Interviewer: The target is a bacterial Colicin D immunity protein domain-containing protein: MTKREQLYYLLEAFKRGEYDIPTFCEAYQDVFYPDIPYDELTHSELAVFDALGEVVARFSPHEDDFKACPGFYRTAKEIEAAIQKASSDLSKQS

The starting nanobody, numbered sequentially along its chain, is: QVQLVESGGGLVQSGDSLRLSCTASGRGRKILKMGWYRQAPGKRRELVADITFRFIIYYADSVKGRFTISRDNTKDTVYLQMNSLKPEDTAVYYCNAVDGNQLDRYWGKGTQVTVSS

In silico complex, binder last:
């Protein structure tokens, strides 16, 4: 399974309810570890998946992070919204 | 279990530079976030800088422009380059990490940085 195929699989699996937010974030970041799949993605796809990746990397279950770093970390609700936006953006690219 | 070992602290003069490093070790882990906190005598522990696995960085306002955080994901090591040091930077500096296994947070034992005027 290519990294591109893994990224699309994760979006669809999340939509089907197969992942909670912490598990999605871990699985999503694993696709980019250690390297971003530049050669597998179009420019438009890369923009969407990279933007989602930046939000996902900011997910924290630790309340102290939000206190220490105002405006930096993202809640589970914010991650869910970012996933929905990414799926919408990708569908518009046909 | 994740173990964090800091190094690079010391006594320096105002205007000097120091470079801290911290290496995370442990079995079968992935370190998603690393960072530096500091605690001066009689003060609360405060964030200095955080860096995510994707190299997204946060700096406290007090250190912006003077300190640079970086990481090497192949070595699970975080660095803090501290330039233009001031006496108010005097503190114990603690390495912090969040692993990708259960999103648990870990702390190092700390390294002393002392800046004389």

Designer: All the structures and outcomes here are computational predictions, not measurements.

Interviewer: Y58N changes the binder's CDR2, whose contacts are unknown because the starting design has no reliable pose. Does it sacrifice predicted binding strength?

Designer: Yes, predicted strength drops. This variant can't be placed reliably either, so contacts offer no explanation.

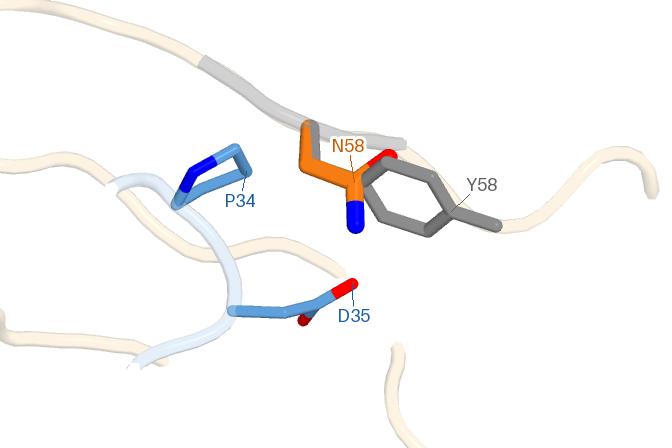
Y58N near target Pro34 and Asp35, with the old binder laid onto the new pose, the old side chain gray, the new one orange and target residues blue. Dashes in these pictures mark polar contacts in a single prediction; only those that persist from model to model count as bonds in the text.

Interviewer: Does Y58H, at the same position, reduce predicted affinity?

Designer: Yes, computed affinity seems to decrease. The pose remains uncertain, and the binder keeps Tyr58.

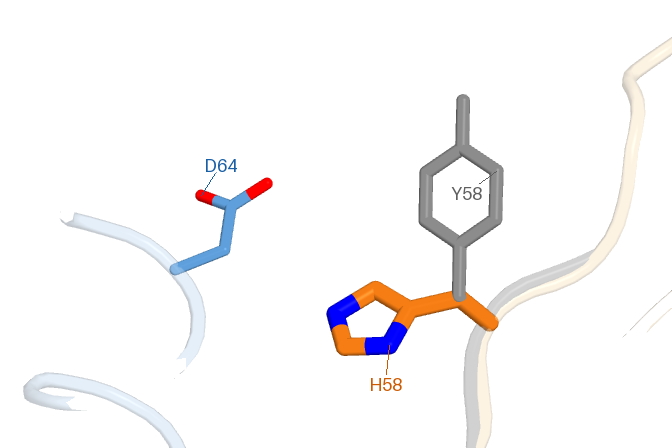
Y58H near target Asp64, with the old binder overlaid on the new pose.

Interviewer: D50S removes a negative charge from CDR2. Does it bring stronger predicted binding than the running best?

Designer: No, modelled binding weakens. Without a trustworthy pose, I can't say why.

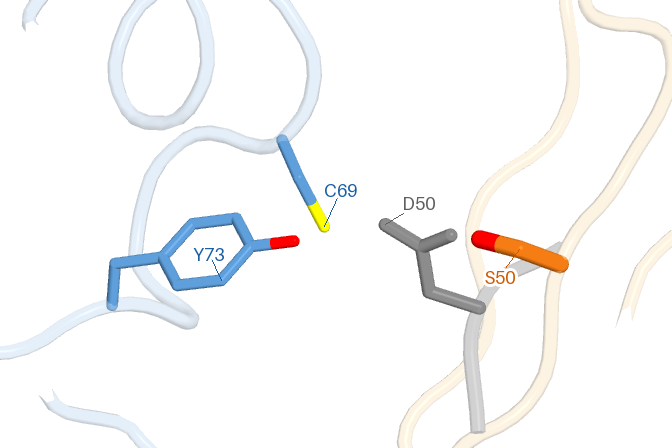
D50S with target Cys69 and Tyr73.

Interviewer: Is L103S, in CDR3, favourable or unfavourable for binding?

Designer: Neither; it looks neutral in the prediction. Placement is still unresolved, and the starting design remains the running best.

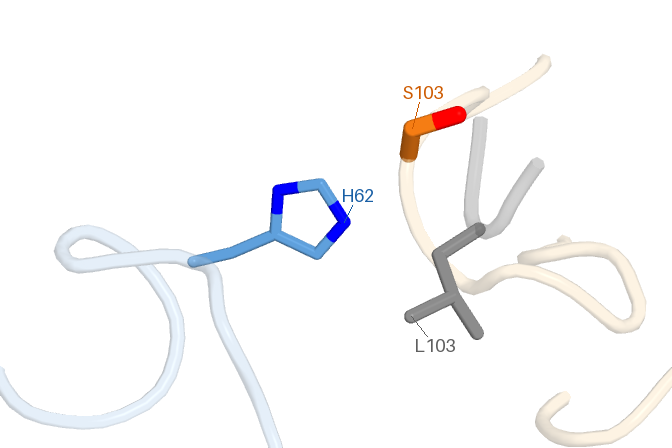
L103S near target His62, with the old binder overlaid on the new pose.

Interviewer: With L103Y instead, is the binder expected to hold on more firmly?

Designer: Yes, far more firmly in the model, and a credible pose appears. Binder Tyr103 rests against target Pro22, Phe59 and Pro61, with a backbone hydrogen bond to His62. Aromatic rings pair well with proline and phenylalanine, which probably explains the advantage over leucine and serine. This becomes the running best.

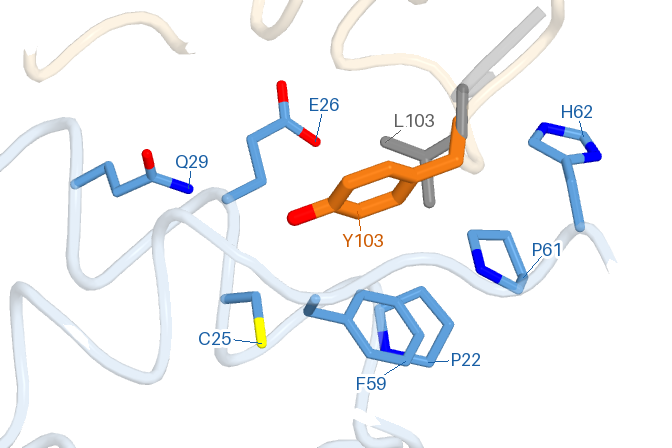
L103Y with target Pro22, Phe59, Pro61 and His62.

Interviewer: Y103A removes the ring from that patch. Does it sacrifice predicted strength?

Designer: Yes, the predicted loss is large. Binder Ala103 keeps target Pro61 and the backbone bond but loses Pro22 and Phe59. A new hydrogen bond from binder Lys33 to target Ser60 doesn't compensate, suggesting that the ring's coverage matters.

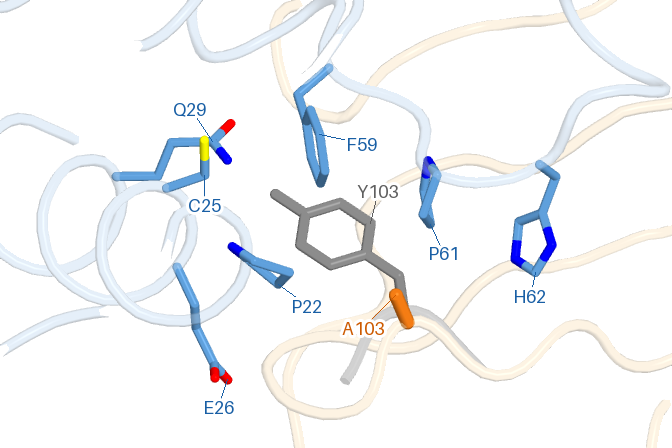
Y103A with target Pro22, Phe59, Pro61 and His62.

Interviewer: I57V shortens a CDR2 residue that only grazes target Phe72. Does it reduce predicted affinity?

Designer: No, computed affinity seems steady. Valine grazes the same ring, though binder Tyr58 loses contact with target Pro70. The binder keeps Ile57.

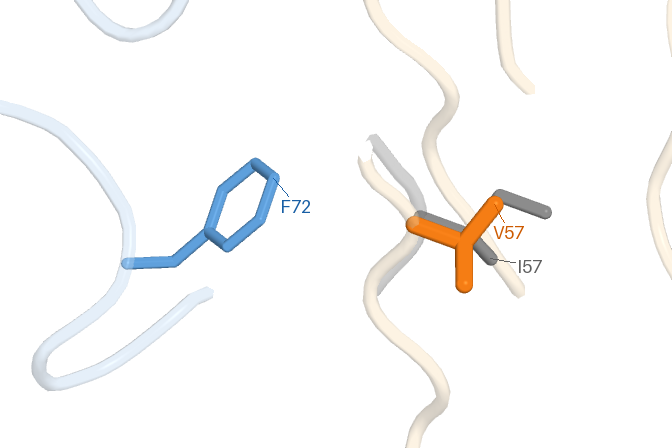
I57V with target Phe72.

Interviewer: Y103W enlarges the binder's ring against target Pro22, Phe59 and Pro61. Does stronger predicted binding result?

Designer: No, modelled binding matches the running best. Tryptophan keeps tyrosine's contacts and adds target Cys25, while binder Val98 meets target His62. Tyrosine apparently covers enough of the patch already, and it stays.

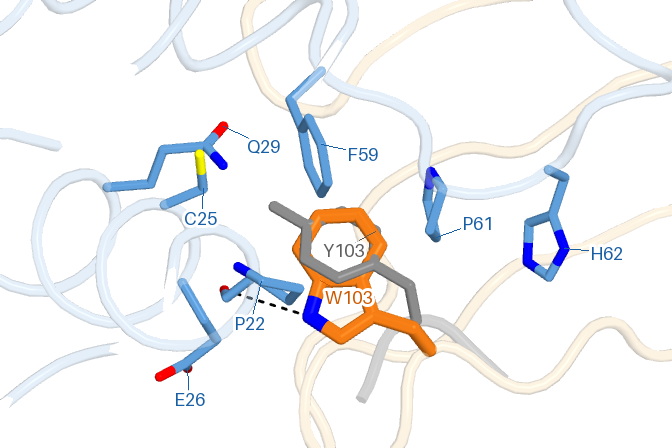
Y103W with target Pro22, Cys25, Phe59 and Pro61.

Interviewer: I57L moves the branch on the side chain skimming target Phe72. Is that favourable or unfavourable?

Designer: Unfavourable, by prediction. Leucine still skims the ring, and binder Tyr58 loses target Pro70. Valine loses that contact too without penalty, so the contacts don't explain the difference.

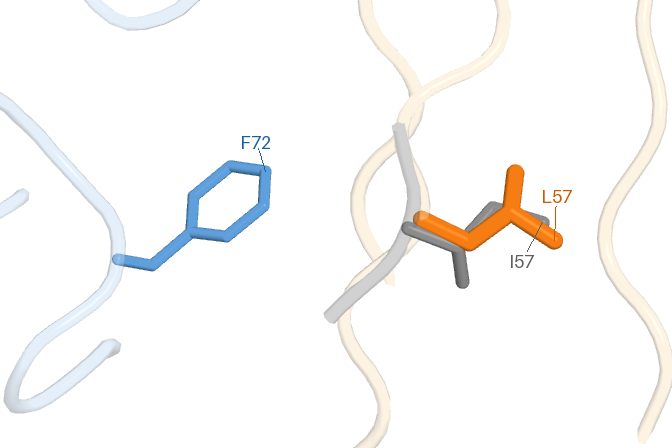
I57L with target Phe72.

Interviewer: Arg105 in CDR3 lies against target His62 and forms a salt bridge with Asp65. With R105N, is the predicted hold firmer?

Designer: No, the modelled hold is far weaker, and the pose becomes unreliable. Short, neutral asparagine can't form a salt bridge, so arginine's charge and reach probably help anchor the binder.

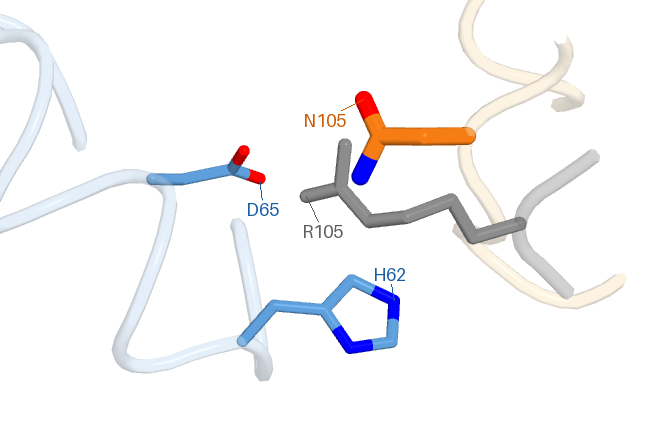
R105N with target His62 and Asp65.

Interviewer: Binder Tyr58 now sits against target Cys69, Pro70 and Phe72. Does Y58V sacrifice predicted strength?

Designer: Yes, computed strength falls. Valine keeps target Cys69 and Phe72 but misses Pro70, while binder Tyr37 gains a hydrogen bond to target Asp65. A broad ring likely covers this nonpolar surface better.

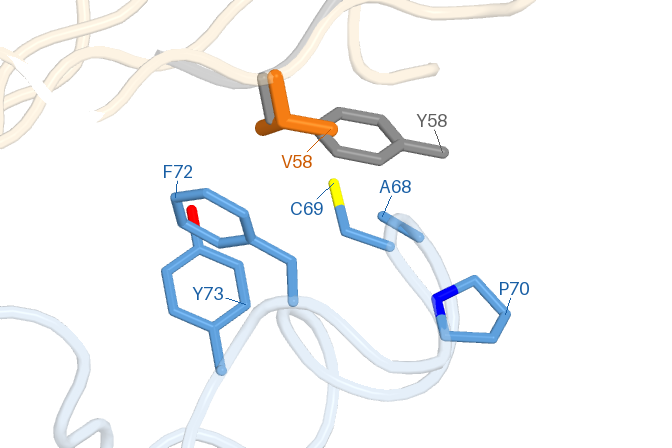
Y58V with target Cys69, Pro70 and Phe72.

Interviewer: Ile56 in CDR2 contacts target Glu54, Arg58 and Phe72. Does I56F reduce predicted affinity?

Designer: No, modelled affinity seems to increase. Phenylalanine retains those neighbours and reaches target Ala57, perhaps fitting the surface better than isoleucine. The mutation joins L103Y in the running best.

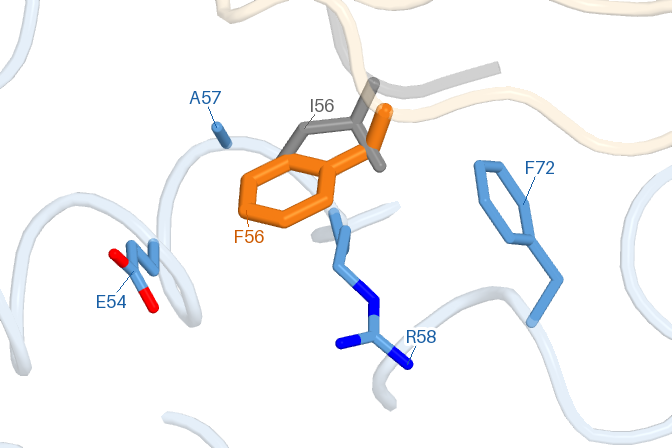
I56F with target Glu54, Ala57, Arg58 and Phe72.

Interviewer: I57P puts proline where isoleucine brushes target Phe72. Does it bring stronger predicted binding?

Designer: No, computed binding weakens greatly. The faint contact persists, so the cause may lie in the backbone: proline restricts its shape and removes a hydrogen bond donor, which could disturb CDR2.

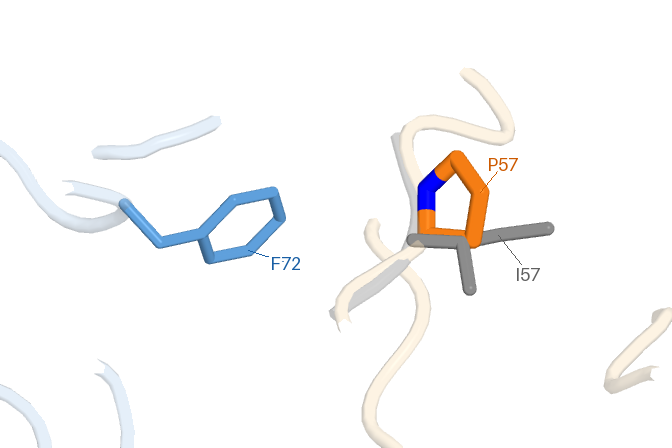
I57P with target Phe72.

Interviewer: Y58F removes the hydroxyl from the ring touching target Cys69, Pro70 and Phe72. Favourable or unfavourable?

Designer: Neither; the prediction looks neutral. Phenylalanine keeps those contacts, suggesting that the ring does the work. The binder retains Tyr58.

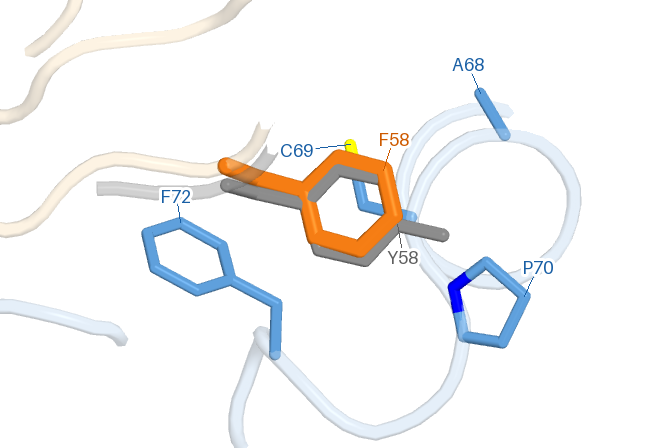
Y58F with target Cys69, Pro70 and Phe72.

Interviewer: Lys33 in CDR1 forms a salt bridge with target Asp65 and leans on Tyr73. With K33R, is a firmer hold expected?

Designer: No, the predicted hold is about as firm as before. Arginine preserves both interactions and adds a hydrogen bond to target Tyr73. Either positive side chain seems adequate, and lysine stays.

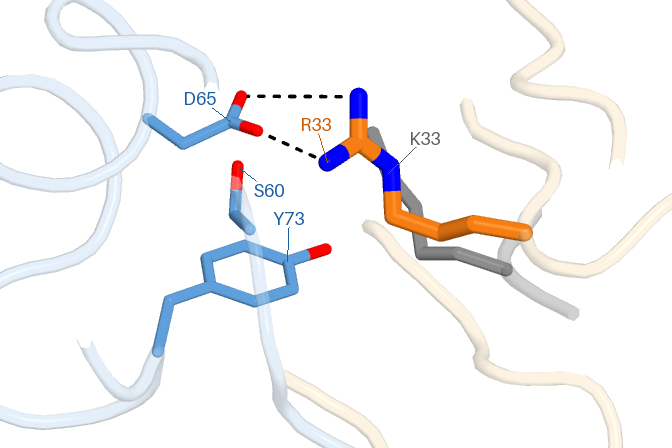
K33R with target Ser60, Asp65 and Tyr73.

Interviewer: Gly100 in CDR3 hardly reaches target Glu26. Does G100S sacrifice predicted strength?

Designer: No, modelled strength is preserved. Serine's contact is just as marginal, which may be why little changes. Glycine stays.

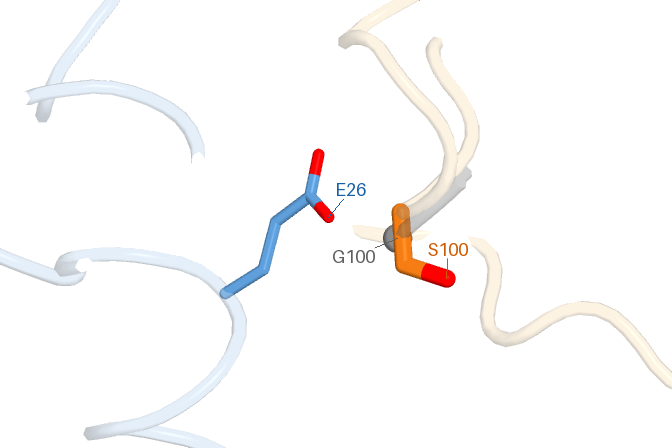
G100S with target Glu26.

Interviewer: Thr52 in CDR2 nestles against target Phe72. Does T52M reduce predicted affinity?

Designer: Yes, computed affinity seems to fall sharply, and no dependable pose remains. Methionine may be too long for the space, though there are no reliable contacts to confirm that.

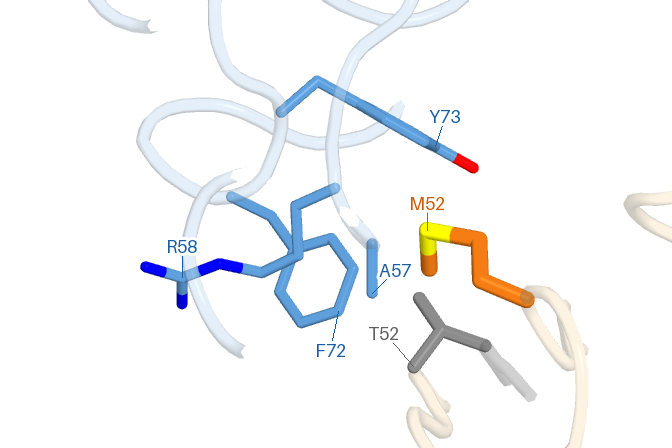
T52M with target Ala57, Arg58, Phe72 and Tyr73.

Interviewer: Arg29 in CDR1 makes a salt bridge with target Asp30. Does R29S bring stronger predicted binding?

Designer: No, modelled binding matches the running best. Serine makes no lasting target contact, so that bridge appears dispensable. The mutation isn't carried forward.

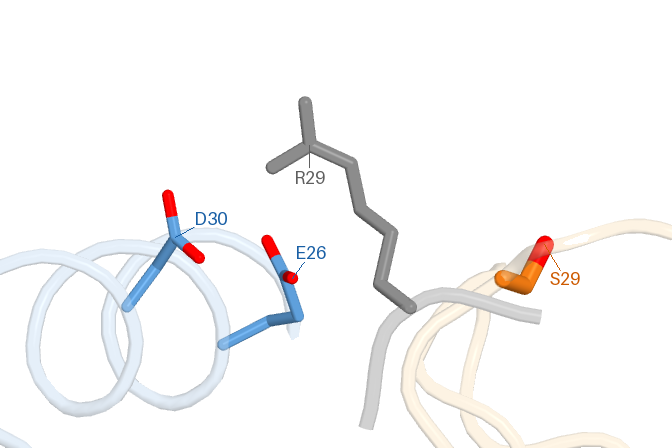
R29S with target Glu26 and Asp30.

Interviewer: F56S replaces the ring contacting target Glu54, Ala57, Arg58 and Phe72 with a small polar group. Favourable or unfavourable?

Designer: Favourable in the prediction, making this the running best. Serine hydrogen bonds to target Glu54 and still touches Arg58 and Phe72. Binder Thr52 now meets target Ala57, and binder Arg54 meets target Gly53, so the loop may settle closer. Phenylalanine and serine seem to improve on isoleucine by different routes.

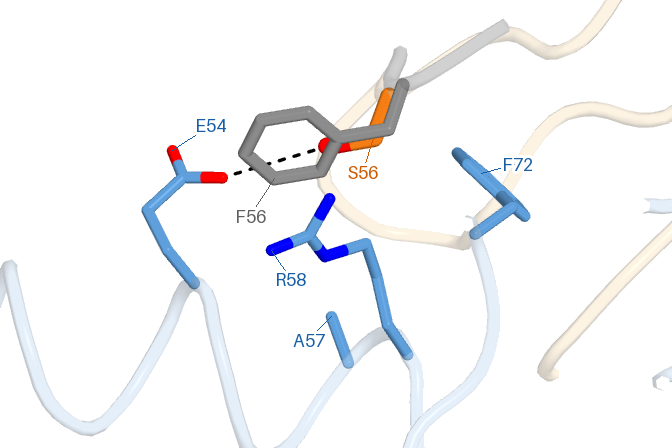
F56S with target Glu54, Ala57, Arg58 and Phe72.

Interviewer: Which design is best overall?

Designer: The one carrying L103Y and I56S relative to the start. It is predicted to bind far better than the starting nanobody, with moderate confidence in its interface: QVQLVESGGGLVQSGDSLRLSCTASGRGRKILKMGWYRQAPGKRRELVADITFRFSIYYADSVKGRFTISRDNTKDTVYLQMNSLKPEDTAVYYCNAVDGNQYDRYWGKGTQVTVSS

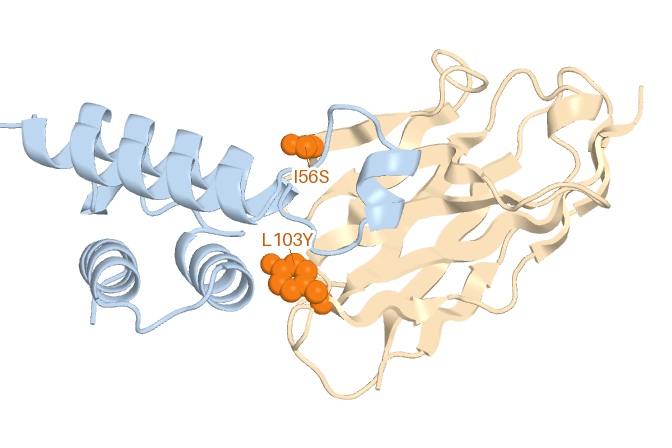
The final complex, with the target pale blue, the binder pale orange and the side chains changed by I56S and L103Y as orange spheres.

Interviewer: What does this target want from a binder?

Designer: The predictions favour aromatic rings on two nonpolar patches: tyrosine or tryptophan at binder position 103 against target Pro22, Phe59 and Pro61, and tyrosine or phenylalanine at binder position 58 against target Cys69, Pro70 and Phe72. They also favour positive charge near target Asp65, from binder Arg105 and either lysine or arginine at position 33.

In CDR2, they prefer serine at 56, within hydrogen bonding reach of target Glu54, along with threonine at 52 and isoleucine or valine at 57. Binder positions 29 and 100 tolerate serine.

On the binder, the predictions argue against small side chains at 103 or 58, asparagine at 105, methionine at 52, and leucine or especially proline at 57. Added contacts alone, as with Y103W and K33R, don't guarantee stronger predicted binding.